Side-chain replacements in a minibinder against a ChrR-like cupin

The target is a bacterial ChrR-like cupin domain-containing protein, possibly just one domain of it.

Target sequence: MTNTTQPTTDTTHTTHSTDAAAPAGGQVPGYAWAAVQDAPARTLFPGIRLRSLWSGENGATAHVVEMDPGACWEGIDVHEPGPEEVFVVSGVFNDGERDYPAGTFLHAPAGSSHIPQTTTGCTIFVFYPEG

Starting minibinder, 80 residues: LSQKELLEALIKVYEEFAEEVRKASKEERPAVLVKYRKKLNALYLKMKRANPSREEEKEFIRLYNELYEEMRELVAELEQ

The two are predicted to dock like this:
């Protein structure tokens, strides 16, 4: 039993219900999911890669950013139009002023700014609820 | 530092960069760019510590980003 249709080329959503049917007579809501290791990396700056995981129809996006030891953003990252939600997956993330070790969640309000960097290297999950 | 002084300092960093990078070899230019980006970043921290208004912060960030892009463009021109 399957409830899958798959977008063929778009990064907006990945449905994983491409297989056989869900239980007979039911509808199974399609999950969208992405494994970080399977998401294509795009280099933003030397030592900094972005892997886009998901995009919602209302502009929300989810990503993982991988930063090598010593990496530093080239420019000031301004959070517009909306806020940025960050979870530090591994290593230590620095916003230009403070260190945030793995396991830290931070909320950056719309209009705020920082210079993302790391001494040790880090991996962060980033969610833009408003794009 | 005042807002005017911070903006003038950004411009001065760019002018110093431009002078040094034109003298630098192709192999040296990436290090020169990193050196001056660090100087721009030090000014960003000074700006934040000066408790700027929202408009002052936006103005600083706009000029910072414009000048850094000019720095990158100059390096690209020199490689032609």
């Amino acid at each position: 039993m399957t409830n899958t249709t798959q977008p063929t080329t778009d990064t907006t959503h990945t449905t994983h219900s491409t297989d056989a049917a869900a239980p007979a007579g039911g509808q199974v809501p399609g999950y969208a999911w992405a494994a970080v290791q399977d998401a294509p990396a795009r280099t933003l700056f030397p030592g900094i890669r972005l892997r886009s995981l998901w995009s919602g129809e209302n502009g929300a996006t989810a990503h993982v950013v991988e930063m090598d030891p010593g990496a530093c953003w080239e420019g000031i990252d301004v959070h517009e139009p909306g806020p940025e939600e960050v979870f530090v997956v591994s290593g230590v993330f620095n916003d230009g002023e403070r260190d945030y070790p793995a396991g830290t969640f931070l909320h950056a309000p719309a209009g705020s700014s920082h210079i993302p960097q790391t001494t040790t290297g880090c991996t962060i999950f980033v969610f833009y609820p408003e794009g | 530092l005042s807002q005017k002084e911070l903006l003038e300092a950004l411009i001065k960093v760019y002018e110093e960069f431009a002078e040094e990078v034109r003298k630098a070899s192709k192999e040296e230019r990436p290090a020169v760019l990193v050196k001056y980006r660090k100087k721009l970043n030090a000014l960003y921290l000074k700006m934040k510590r000066a408790n700027p208004s929202r408009e002052e912060e936006k103005e600083f960030i706009r000029l910072y980003n414009e000048l850094y892009e000019e720095m990158r463009e100059l390096v690209a021109e020199l490689e032609q």

The site combines target loop residues (Cys72 to Ile76, Gly96, Glu97 and Ile115) with strand residues that include Val78, Ser113 and His114. The binder faces it with helices 2 and 3. All structures and binding effects here are computed, not measured. Each variant is compared with its parent, the best design so far, and every replacement is in the binder.

1. What does Arg72→Lys do in helix 3, where the arginine has no lasting target contact? Result: predicted binding is unchanged, and the parent stays. Lysine forms no stable contact either, and it preserves the positive charge.

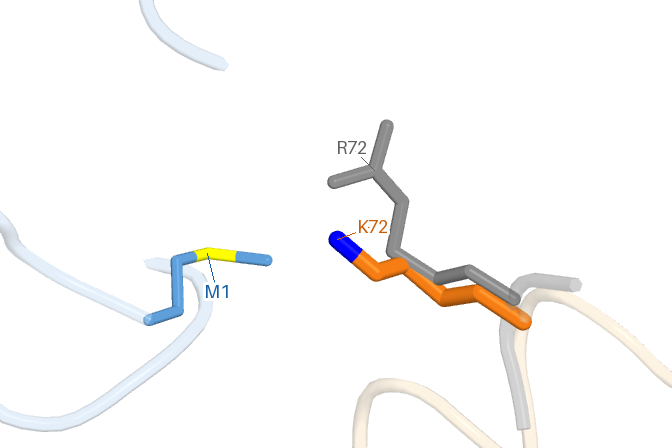
Arg72→Lys, with the old side chain in gray, the new one in orange and target Met1 in blue. Here and below, any dashes link polar atoms that lie close in one sampled model; the text follows the consensus of the predictions, so the two can differ.

2. Does Ser25→Lys matter, in a binder loop away from the target? Result: the variant performs about the same in silico and is set aside. Lysine also stays clear of the target, which probably explains the tie.

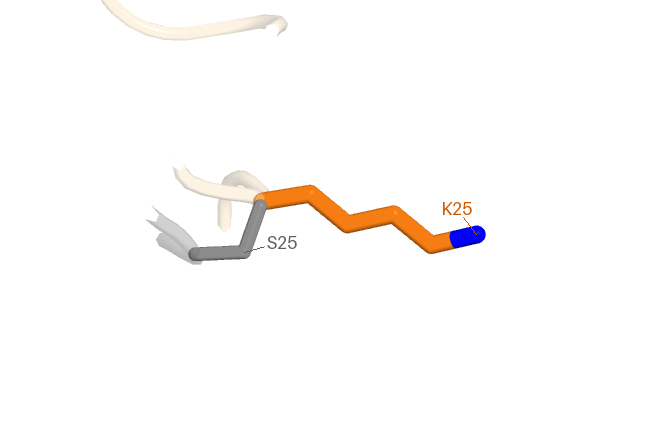
Ser25→Lys, with no target residue near enough to draw.

3. What follows from Tyr44→Gln in helix 2? The tyrosine rests against target Ile76 and Ile115 and hydrogen bonds to Ser113, including its backbone. Result: predicted binding is essentially unchanged, so Tyr44 stays. Glutamine touches both isoleucines but loses the hydrogen bonds. A new bond from binder Lys48 to the Ser113 backbone may compensate.

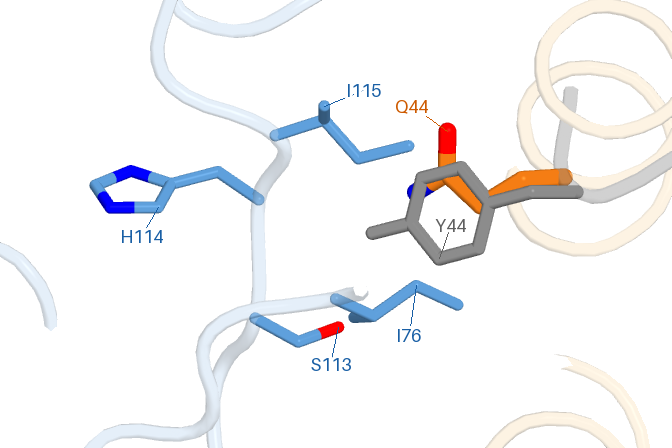
Tyr44→Gln beside target Ile76, Ser113, His114 and Ile115.

4. How do Tyr44→Met and Tyr68→Glu fare together? Tyr44 meets target Ile76, Ser113 and Ile115, while Tyr68 in helix 3 leans on target Glu74. Result: a predicted loss. The model cannot place this variant reliably. Methionine lacks tyrosine's hydroxyl and glutamate could repel Glu74, but their effects cannot be separated.

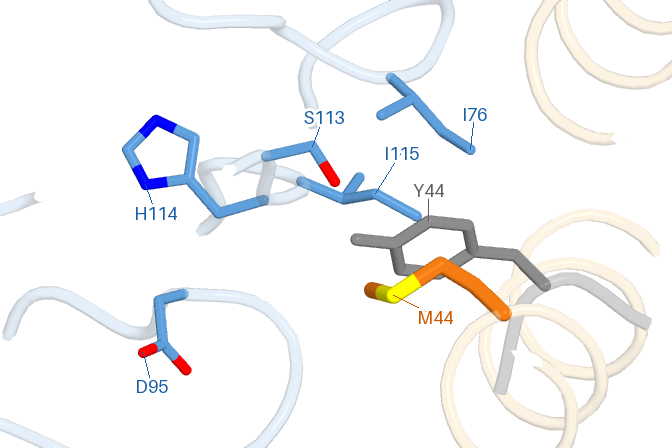
Tyr44→Met among target Ile76, Asp95, Ser113, His114 and Ile115.

5. What about Leu33→Phe, at a helix 2 position with no persistent target contact? Result: the variant is predicted to bind better and becomes the parent. Phenylalanine makes no steady contact either. Elsewhere, binder Lys48 reaches target Glu97 and binder Tyr64 reaches Ile115, while binder Arg37 loses its salt bridge to Glu74. The ring may adjust how the helices sit, though the contacts offer no direct explanation.

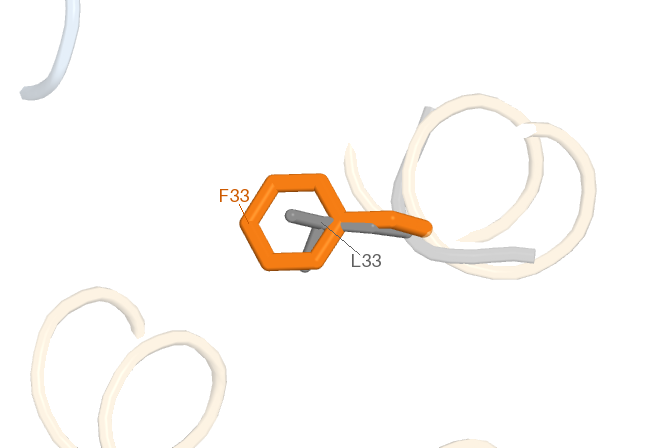
Leu33→Phe, with the old binder laid onto the new pose and no target residue close enough to show.

6. How does Arg37→Asn affect helix 2, where the arginine now lies against target Cys72? Result: predicted binding is sharply reduced. No dependable pose emerges. Asparagine is shorter and neutral, so reach or positive charge may matter beside this loop, which carries the acidic Glu74.

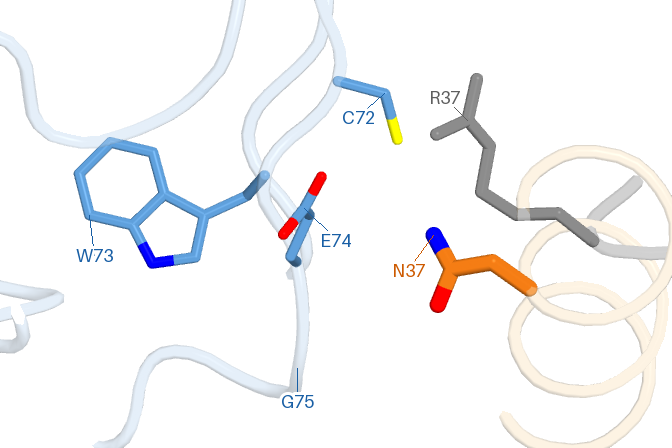
Arg37→Asn near target Cys72, Trp73, Glu74 and Gly75.

7. What happens with Tyr44→Ile? In this parent, the tyrosine touches target Ile76 and Ile115 and hydrogen bonds to Ser113 and the His114 backbone. Result: a large predicted loss. The binder's placement becomes uncertain. Isoleucine branches near the backbone and lacks the polar tip of tyrosine or glutamine, which plausibly makes it a poor fit.

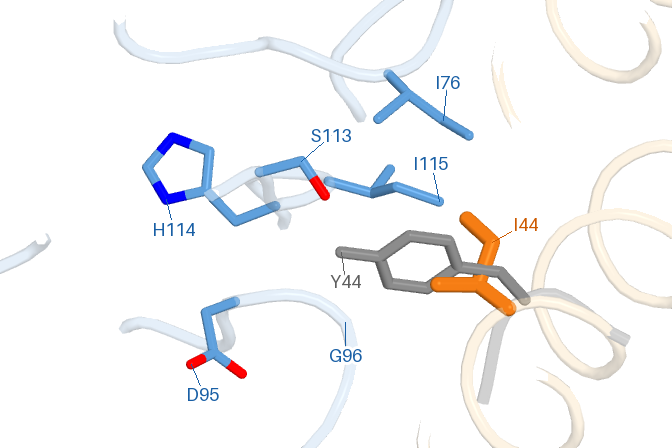
Tyr44→Ile laid onto the parent's pose, with target residues including Ile76, Ser113, His114 and Ile115.

8. And Arg37→Val, replacing the side chain that meets target Cys72? Result: this is computed to be strongly unfavorable. There is no trustworthy pose to inspect. Nonpolar valine and polar asparagine are both short and uncharged, suggesting that arginine's length or charge is useful.

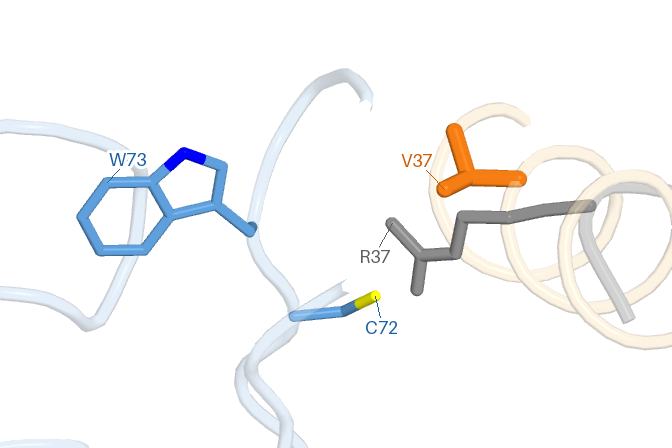
Arg37→Val next to target Cys72 and Trp73.

9. What comes of pairing Leu45→Thr with Tyr64→Trp? Leu45 in helix 2 touches target Glu97, and Tyr64 in helix 3 covers target Gly75, Ile76 and Ile115. Result: the pair underperforms in silico. Its binding geometry is unresolved. Tryptophan may crowd the loop, or threonine may cover too little surface.

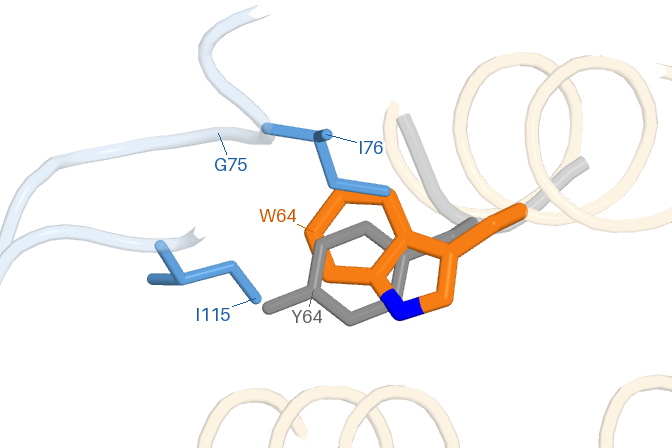
Tyr64→Trp with target Gly75, Ile76 and Ile115.

10. Does Phe60→Leu make a difference in helix 3, where the ring only grazes target Ile76? Result: the variant is predicted to bind worse. Leucine has no lasting target contact, although binder Leu45 picks up target Gly96. The larger ring may fill space that supports neighboring interface residues.

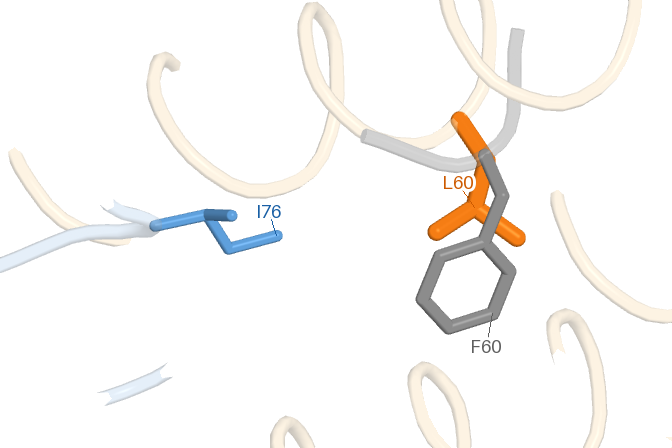
Phe60→Leu with target Ile76.

11. How does the design respond to Asn41→Trp plus Ile61→Phe? Asn41 in helix 2 sits against target Ile115, and Ile61 in helix 3 against target Ile76 and Val78. Result: predicted binding is greatly reduced. The model finds no convincing arrangement. Both replacements add bulk where the surfaces already meet, so either could cause crowding.

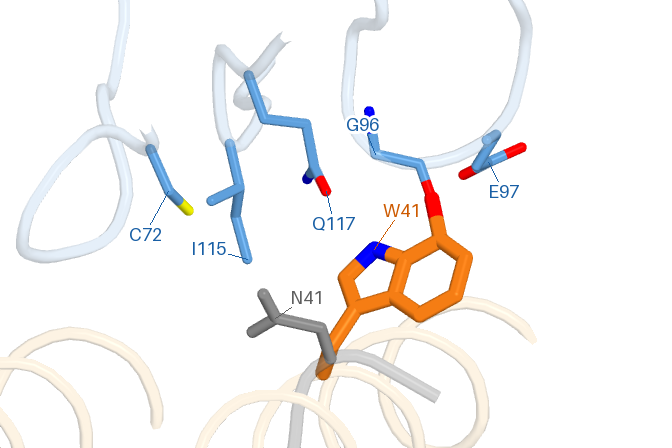
Asn41→Trp amid target Cys72, Gly96, Glu97, Ile115 and Gln117.

12. What do Tyr68→Ile and Arg72→Lys do together? In this parent, Tyr68 touches target Glu74 and Arg72 forms a salt bridge with it. Result: a predicted gain, and both are carried forward. Ile68 contacts Glu74 and Gly75, while Lys72 keeps the salt bridge and also lies against Glu74. Binder Phe33 and Arg37 now engage that glutamate too, although the Lys48 and Tyr64 contacts gained in variant 5 disappear. A closer fit around Glu74 may be responsible. Lys72 alone made no difference earlier, but in another parent, so the credit stays with the pair.

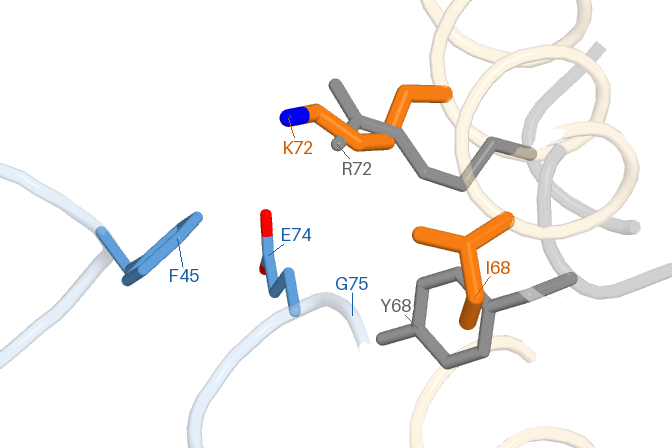
Tyr68→Ile and Arg72→Lys with target Phe45, Glu74 and Gly75.

13. What is the effect of Tyr64→Met, where the ring lies over target Gly75 and Ile76? Result: the variant underperforms by a wide margin in silico. Methionine retains only Ile76, and target Glu74 loses its salt bridge to binder Arg37 and its contact with Ile68. A flexible chain probably covers the glycine backbone less well than a flat ring.

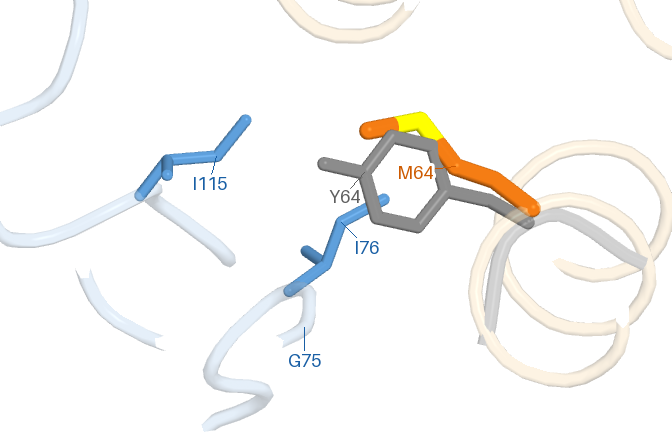
Tyr64→Met beside target Gly75, Ile76 and Ile115.

14. How does Tyr64→Phe compare, at the same contact with target Gly75 and Ile76? Result: predicted binding is greatly improved, making this the parent. Phenylalanine keeps both contacts, while binder Arg37 loses its salt bridge to Glu74. The contacts alone do not explain the gain, but removing the hydroxyl may spare the cost of burying a polar group.

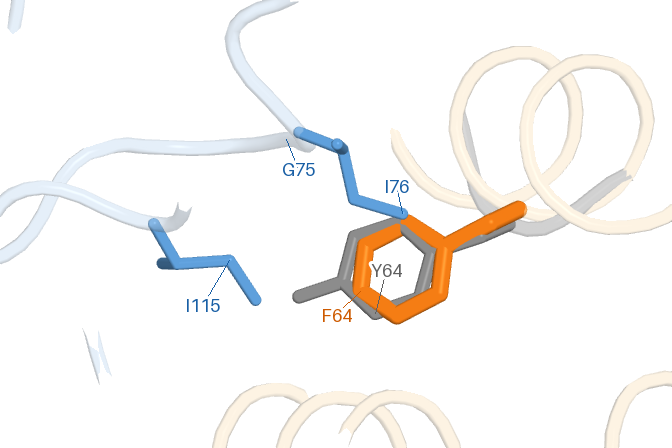
Tyr64→Phe beside target Gly75, Ile76 and Ile115.

15. What if Arg37→Lys accompanies Glu57→Ile? Arg37 rests on target Cys72, and Glu57 in helix 3 just brushes target Ser113. Result: the combination is computed to be unfavorable. Lys37 touches Cys72 and Glu74 and hydrogen bonds to the Cys72 backbone, whereas Ile57 has no stable contact. Binder Lys48 bonds to the Ser113 backbone, and Phe60 leaves target Ile76. The lost contacts may outweigh the new ones, but neither replacement can be singled out.

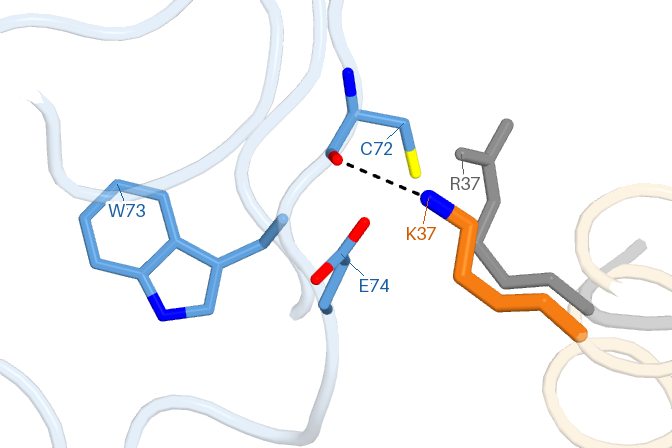
Arg37→Lys with target Cys72, Trp73 and Glu74.

16. Where does Tyr44→Val lead? The tyrosine contacts target Ile76, His114 and Ile115, with hydrogen bonds to Ser113 and the His114 backbone. Result: predicted binding is reduced. Valine keeps only the isoleucine contacts, and binder Phe60 loses Ile76. Binder Lys48 bonds to the Ser113 backbone, as it does with glutamine here, but apparently cannot make up for a short, nonpolar side chain.

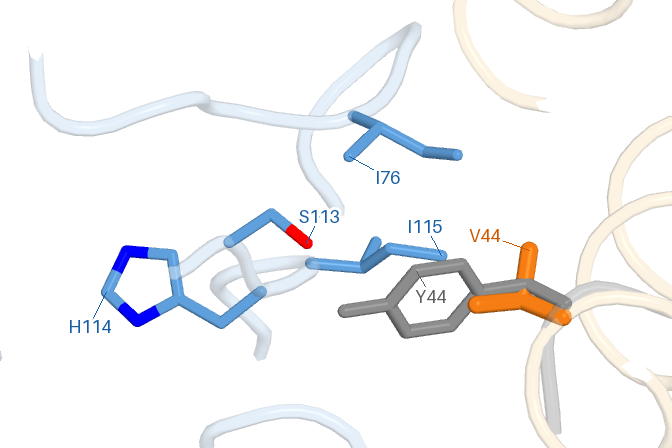
Tyr44→Val near target Ile76, Ser113, His114 and Ile115.

17. What does Phe64→Thr change, where the ring covers target Gly75 and Ile76? Result: the variant is predicted to bind worse. Threonine reaches only Ile76. Binder Tyr44 also loses its bond to the His114 backbone, and Phe60 its contact with Ile76, suggesting that the ring helps seat its neighbors.

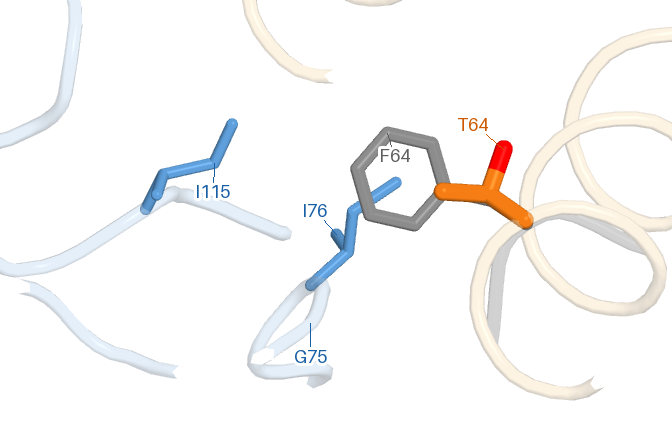
Phe64→Thr with target Gly75, Ile76 and Ile115.

The best design is variant 14, which carries Leu33→Phe, Tyr64→Phe, Tyr68→Ile and Arg72→Lys. It is predicted to bind far better than the start, and its interface is modelled with confidence.

Final sequence: LSQKELLEALIKVYEEFAEEVRKASKEERPAVFVKYRKKLNALYLKMKRANPSREEEKEFIRLFNELIEEMKELVAELEQ

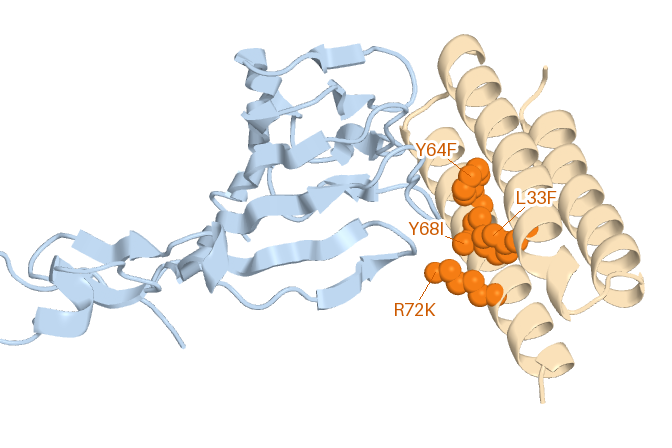
The final complex, with the target pale blue, the binder pale orange and side chains that differ from the start as orange spheres.

The predictions favor a nonpolar helix 3 face over target Gly75, Ile76 and Val78, built from binder Phe60, Ile61 and Phe64, with Asn65 hydrogen bonding to the Ile76 backbone. Position 64 does best with a plain aromatic ring. Binder Ile68 and Lys72 are favored as a pair around target Glu74.

On helix 2, the predictions favor Phe33 and a long, positive Arg37, whose salt bridge appears dispensable. Position 44 seems to need reach and a polar tip: tyrosine links both target isoleucines with Ser113 and His114, and glutamine matches it in the starting design. Binder Asn41 and Leu45 complete this face against target Ile115 and Glu97.

The computed losses argue against short, neutral residues at 37, isoleucine or valine at 44, and giving up the ring at 60 or 64. Extra bulk at 41, 61 or 64 also looks risky, though that evidence comes only from paired replacements.